The target is an acyltransferase family protein from Pseudomonadota, possibly a single domain of it, and the binder is a nanobody. The site combines valine-rich strands with loops bearing polar and charged side chains.

Target sequence: MIRKNPSGDLPLIAESAYVDKTAIICGKVVIGEFSSIAHRSIVHGPCTVGNRVFIGFNSVLFNCVVGDGCVVRHNSVVDGRDLPEAFYVPSTTRIGPNTDLSQYPPVSVSASEFSEDVARTNVDLVRGYKALQNEF

Starting nanobody: QVQLVESGGGLVRPGGSLRLSCAASGSISRFLIMGWYRQAPGKQRELVARITAVDMTRYADSVKGRFTISRDNAKNAVYLQMNSLKPEDTAVYYCNAKAFSGTSKNYWGQGTQVTVSS

Structure prediction before any mutation:
Amino acid sequence: MIRKNPSGDLPLIAESAYVDKTAIICGKVVIGEFSSIAHRSIVHGPCTVGNRVFIGFNSVLFNCVVGDGCVVRHNSVVDGRDLPEAFYVPSTTRIGPNTDLSQYPPVSVSASEFSEDVARTNVDLVRGYKALQNEF
Amino acid sequence: QVQLVESGGGLVRPGGSLRLSCAASGSISRFLIMGWYRQAPGKQRELVARITAVDMTRYADSVKGRFTISRDNAKNAVYLQMNSLKPEDTAVYYCNAKAFSGTSKNYWGQGTQVTVSS
Repeated sequence: MIRKNPSGDLPLIAESAYVDKTAIICGKVVIGEFSSIAHRSIVHGPCTVGNRVFIGFNSVLFNCVVGDGCVVRHNSVVDGRDLPEAFYVPSTTRIGPNTDLSQYPPVSVSASEFSEDVARTNVDLVRGYKALQNEF
Repeated sequence: QVQLVESGGGLVRPGGSLRLSCAASGSISRFLIMGWYRQAPGKQRELVARITAVDMTRYADSVKGRFTISRDNAKNAVYLQMNSLKPEDTAVYYCNAKAFSGTSKNYWGQGTQVTVSS
């Protein structure tokens, strides 16, 4: 669901991005090419989501800039903190304004490989979910 | 394709002000992020300020309160107002932009010299 905020701002989302029907994208949000916003996730503006980003199930973004190639795993929150390119957020993680990002593993080969895998499968996911939309 | 053209650099005394401009030319309609980096002789290039398509700003600690970044969507331009300039601000300033589409390409201008000297 893509929604305006009370000020009338509407998200700007790249055509190649996948946004699940159960996700909520609201307000001053931009989402780049080949990014995936998965089931039940929330992206509430102001947010800038870069290219080739994966936002996992039931995750929340608020007031953040998420660099290209980032992976935010399931049930995680990024609130008031920018993520550098290719940063990996494990499942069930809370990133706030004062979080020391160095306490998480440095951007690694596994995070880069995961981002590439998500980009490769994004087309298949869009095709699959478009087929399901036609059943409703 | 896309060219970024900086302007507004020059020589100024300490405490003075300059306004840098960066305009995008070519066939691009939007950027996710635009910003300014600087490089002094013998030093690494560092972020000065950036602004996103939804006006989220970030500044280097060394320039907070003195520099202001802004953008103009109609002109595909970004500006850097630099006040209370110090000798340490002397550098080549480069405009940077990240495209909304494509392969996450970063575009760089050729740079404009800012010199702060008494």

All structures and outcomes here are computed, and none is confirmed by experiment. Numbering runs sequentially along each chain, without an antibody scheme. Every edit is made to the incumbent, the best nanobody so far.

## Design 1

Problem: CDR1's Leu32 rests against target Val30, Gly32 and Gly50. Does Leu32→Tyr damage the interface?

Solution: No, predicted binding holds, and the incumbent stays. Tyrosine meets target Thr48 and Gly50 and hydrogen-bonds to Asp68. Losses may offset this: binder Lys98 stops salt-bridging Asp68, and packing against target Leu12 disappears.

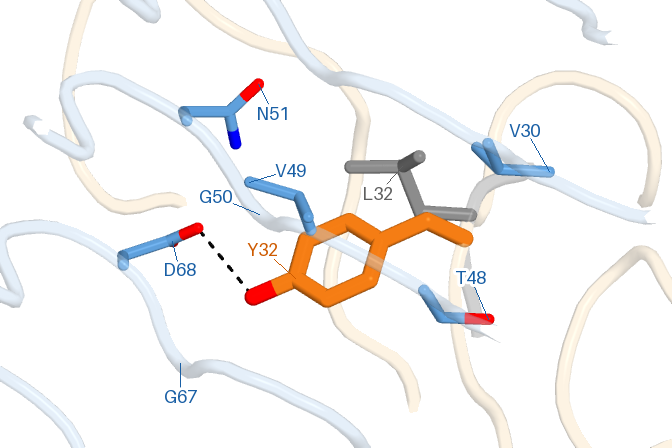
Leu32→Tyr near target Thr48, Gly50 and Asp68, with the old side chain gray, the new orange and the target blue. The close-ups each come from a single predicted structure, whose polar contacts are dashed; the discussion ignores those that don't recur across predictions.

## Design 2

Problem: CDR2's Val54 lies against target Lys28 and Val30. Would Val54→Arg loosen the modelled grip?

Solution: Yes, the modelled grip loosens greatly, and no reliable pose emerges. A long, positive side chain probably fits poorly beside Lys28.

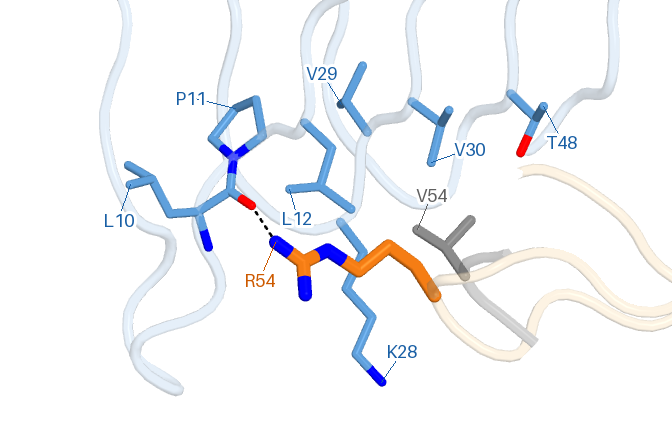
Val54→Arg near target Lys28 and Val30.

## Design 3

Problem: CDR1's Ile33 grazes target Val65, while CDR3's Ser104 hydrogen-bonds to target Asp68. What follows from Ile33→Arg with Ser104→Ile?

Solution: Greatly reduced predicted binding, with no dependable pose. Arginine adds charge and isoleucine replaces a hydroxyl with bulk; either could be responsible.

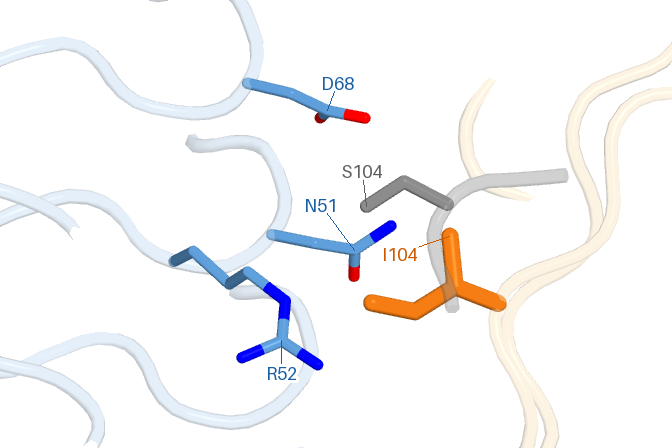
Ser104→Ile near target Asn51, Arg52 and Asp68.

## Design 4

Problem: CDR2's Met56 nestles among target Pro46, Cys47, Asn63, Cys64 and Val65. Does Met56→Leu outperform the incumbent?

Solution: No, it is predicted to underperform badly, and its placement is uncertain. Branched leucine probably cannot reach where slender, flexible methionine does.

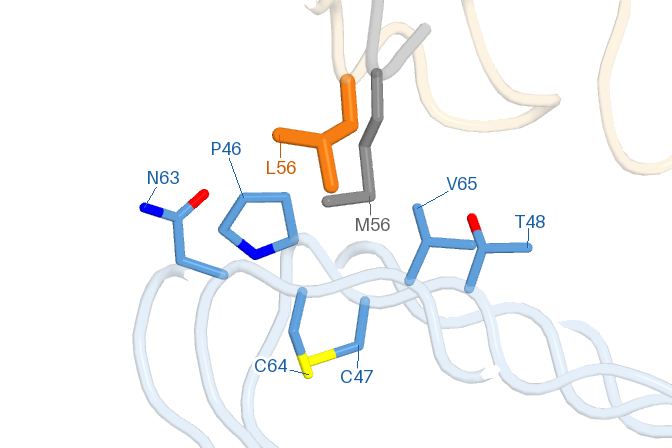
Met56→Leu near target Pro46, Cys47 and Val65.

## Design 5

Problem: Binder Ile33 still skims target Val65, and Ser104 bonds to target Asp68. Does Ile33→Met with Ser104→Gly sacrifice predicted strength?

Solution: No, predicted strength improves, and both edits carry forward. Methionine brushes target Thr48 and Val65; glycine gives up the hydrogen bond and grazes target Asn51. These faint contacts do not explain the gain, and neither edit can be credited alone.

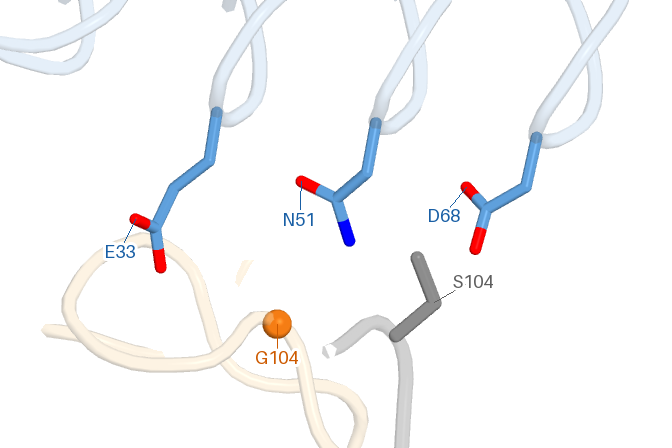
Ser104→Gly near target Asn51 and Asp68.

## Design 6

Problem: In this incumbent, CDR2's Arg58 only brushes target Asp82. Would Arg58→Phe come out ahead?

Solution: Probably not; they are predicted to be about even, so arginine stays. Phenylalanine finds no lasting partner, but there was apparently little contact to lose.

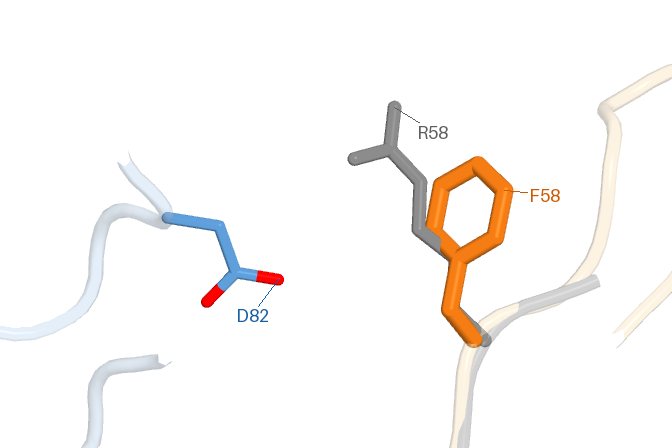
Arg58→Phe near target Asp82.

## Design 7

Problem: CDR2's Thr52 sits against target Thr48 and hydrogen-bonds to it. Does Thr52→Ile harm the interface?

Solution: Yes, predicted binding suffers severely, leaving no trustworthy pose. The missing hydroxyl or the added bulk could be the cause.

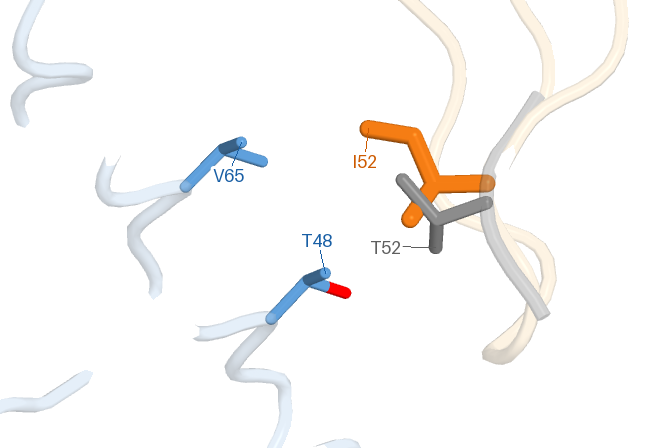
Thr52→Ile near target Thr48 and Val65.

## Design 8

Problem: CDR2's Arg50 forms a salt bridge with target Asp82. Would Arg50→His be expected to lose grip?

Solution: No, the expected grip stays about the same, and the incumbent remains. Histidine makes no consistent contact, but binder Met56 gains packing with target Thr48, and binder Arg58 with Asp82, perhaps compensating.

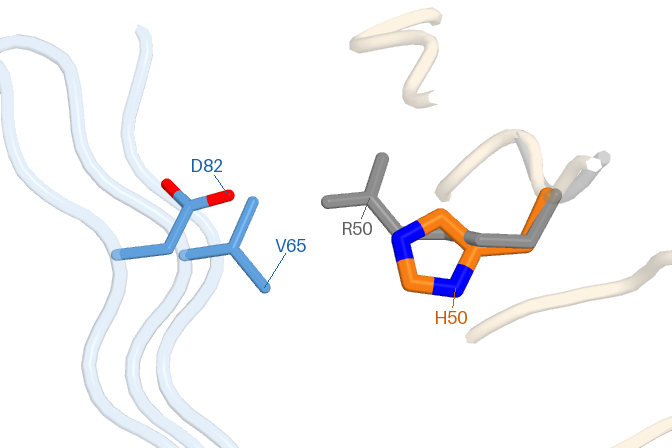
Arg50→His near target Val65 and Asp82.

## Design 9

Problem: Binder Thr52 still touches and hydrogen-bonds to target Thr48. What is the consequence of Thr52→Leu?

Solution: Sharply reduced predicted binding, without a settled pose. Two differently branched hydrocarbons now fail, suggesting that polarity or small size matters.

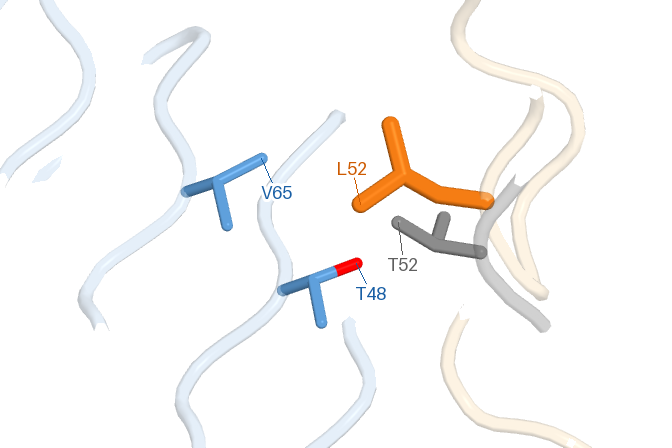
Thr52→Leu near target Thr48 and Val65.

## Design 10

Problem: CDR3's Ser101 lightly touches target Glu33. Does Ser101→Arg outdo the incumbent?

Solution: No, it is predicted to underperform. Arginine only skims target Ile13 and Glu33, although binder Leu32 gains contact with target Gly32. No salt bridge forms, so the long side chain may cost more than it returns.

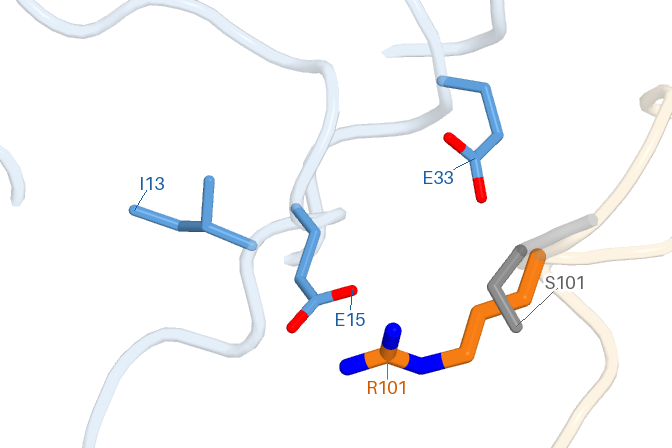
Ser101→Arg near target Ile13, Glu15 and Glu33.

## Design 11

Problem: CDR3's Gly102 also grazes target Glu33. Does Gly102→Ala cost computed binding strength?

Solution: No, computed strength improves, making this the incumbent. Alanine meets target Phe34, and its backbone hydrogen-bonds to target Arg52. Binder Ala99 gains a backbone bond to target Asn51, while binder Phe100 leaves target Leu12 and Ala14. The methyl group plausibly adds packing and steadies a shifted loop.

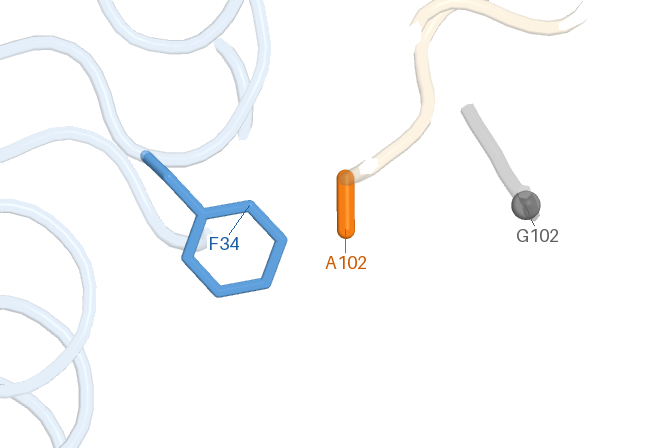
Gly102→Ala near target Phe34.

## Design 12

Problem: CDR3's Phe100 now covers target Val30 and Gly32. Would Phe100→Met beat the incumbent?

Solution: Most likely, yes: predicted binding improves, and the edit is kept. Methionine has the same partners, so the contacts leave the gain unexplained. A flexible chain may fit this surface better than a rigid ring.

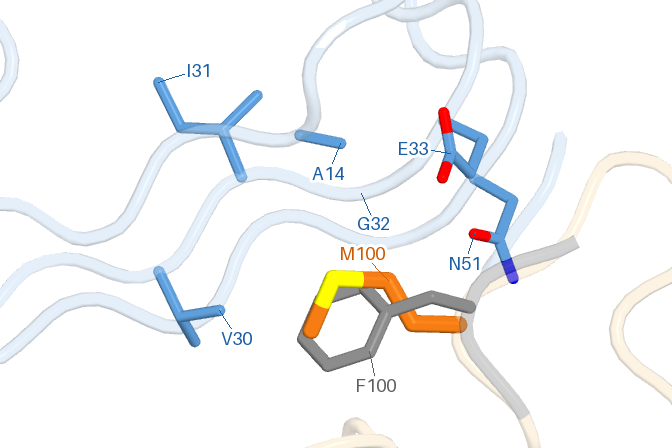
Phe100→Met near target Val30 and Gly32.

## Design 13

Problem: Binder Leu32 contacts target Val30 and Gly50, while CDR3's Thr103 brushes target Asp68. Does Leu32→His with Thr103→Asn damage the interface?

Solution: Yes, predicted binding suffers greatly. Histidine keeps Gly50 and hydrogen-bonds to target Asn51 and Asp68, while asparagine grazes target Arg52. Both position 32 and binder Ala53 lose Val30. That lost packing may outweigh the new bonds, though neither edit is isolated.

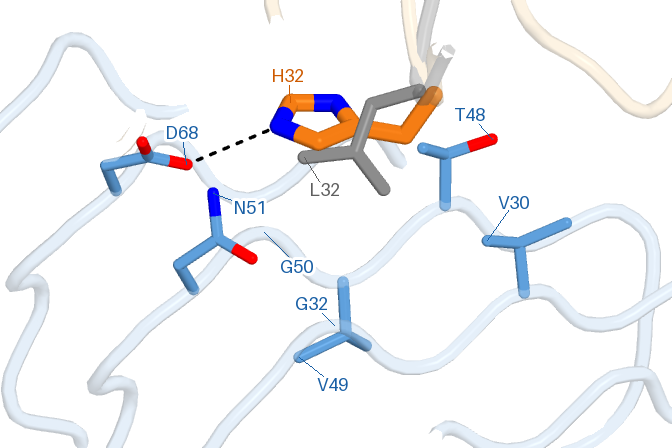
Leu32→His near target Val30, Asn51 and Asp68.

## Design 14

Problem: Binder Thr103 hardly reaches target Asp68. Would Thr103→Arg weaken the modelled grip?

Solution: No, the modelled grip is about unchanged, and threonine stays. Arginine merely brushes target Arg52 and Asp68, suggesting a peripheral position.

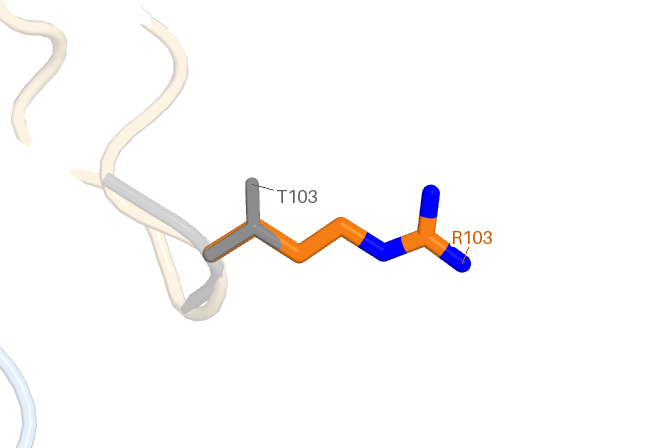
Thr103→Arg, with no target residue near enough to draw.

## Design 15

Problem: Binder Thr52 retains its packing and hydrogen bond with target Thr48. What does Thr52→Val do?

Solution: It greatly reduces predicted binding. Valine touches target Thr48 and Val65 without that bond. Other contacts shift: binder Arg30 regains target Leu12, for example, while binder Arg50 loses its bridge to target Asp82. Since valine is close to threonine in size, the missing hydroxyl best explains all three replacements.

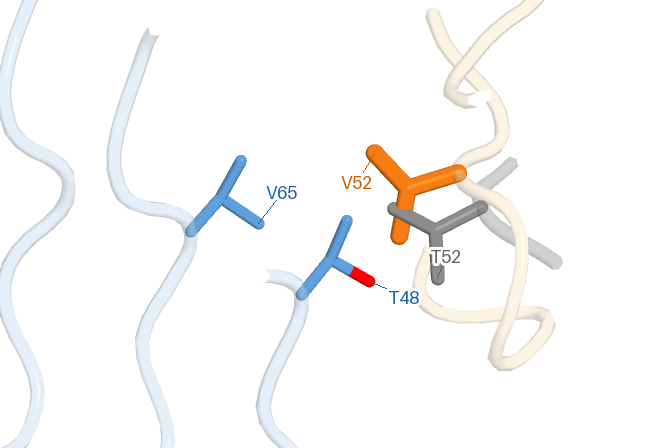
Thr52→Val near target Thr48 and Val65.

## Design 16

Problem: Binder Leu32 rests on target Val30 and Gly50, and Arg58 now salt-bridges target Asp82. Does Leu32→Phe with Arg58→Asn outperform the incumbent?

Solution: No, it is predicted to fall far short. Phenylalanine trades Val30 for target Thr48, and asparagine reduces the salt bridge to a hydrogen bond. Either could matter, but each position tolerated an earlier edit, so the cause is unresolved.

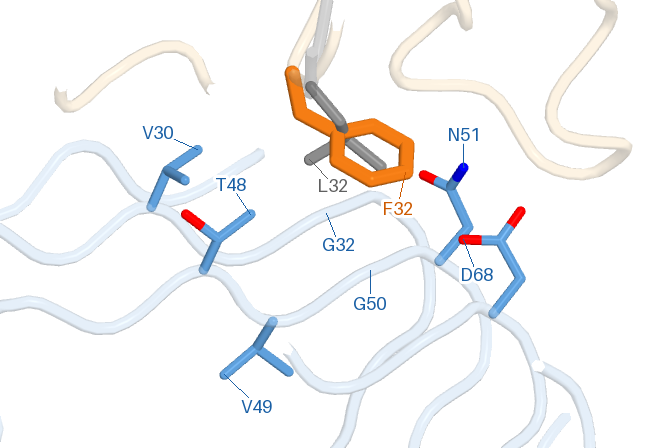
Leu32→Phe near target Val30, Thr48 and Gly50.

## What the predictions favor

Design 12 is the overall best, carrying Ile33→Met, Phe100→Met, Gly102→Ala and Ser104→Gly. Its interface is confidently modelled, and its predicted binding is far better than the starting nanobody's.

Final sequence: QVQLVESGGGLVRPGGSLRLSCAASGSISRFLMMGWYRQAPGKQRELVARITAVDMTRYADSVKGRFTISRDNAKNAVYLQMNSLKPEDTAVYYCNAKAMSATGKNYWGQGTQVTVSS

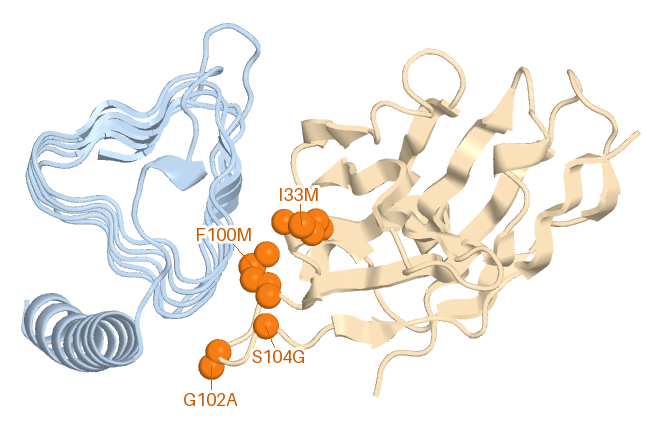
The final complex, with the target pale blue, the binder pale orange and the changed side chains as orange spheres.

In CDR2, the predictions favor threonine's hydroxyl at 52 for target Thr48, compact valine at 54 against target Lys28 through Val30, and flexible methionine at 56 among target Pro46, Cys47 and Val65. In CDR1, leucine at 32 covers target Val30 and Gly50, though tyrosine is tolerated.

In CDR3, they favor methionine at 100 over target Val30 and Gly32, serine at 101, and alanine at 102 against target Phe34, with backbone bonds to target Asn51. Met33 and Gly104 are supported only as a pair.

Binder Lys98, never edited, bridges target Asp68 and Glu85. Binder Arg50 and Arg58 bridge target Asp82, yet each tolerates a single replacement. The predictions argue against hydrocarbon side chains at binder position 52, leucine at 56, and arginine at 54 or 101.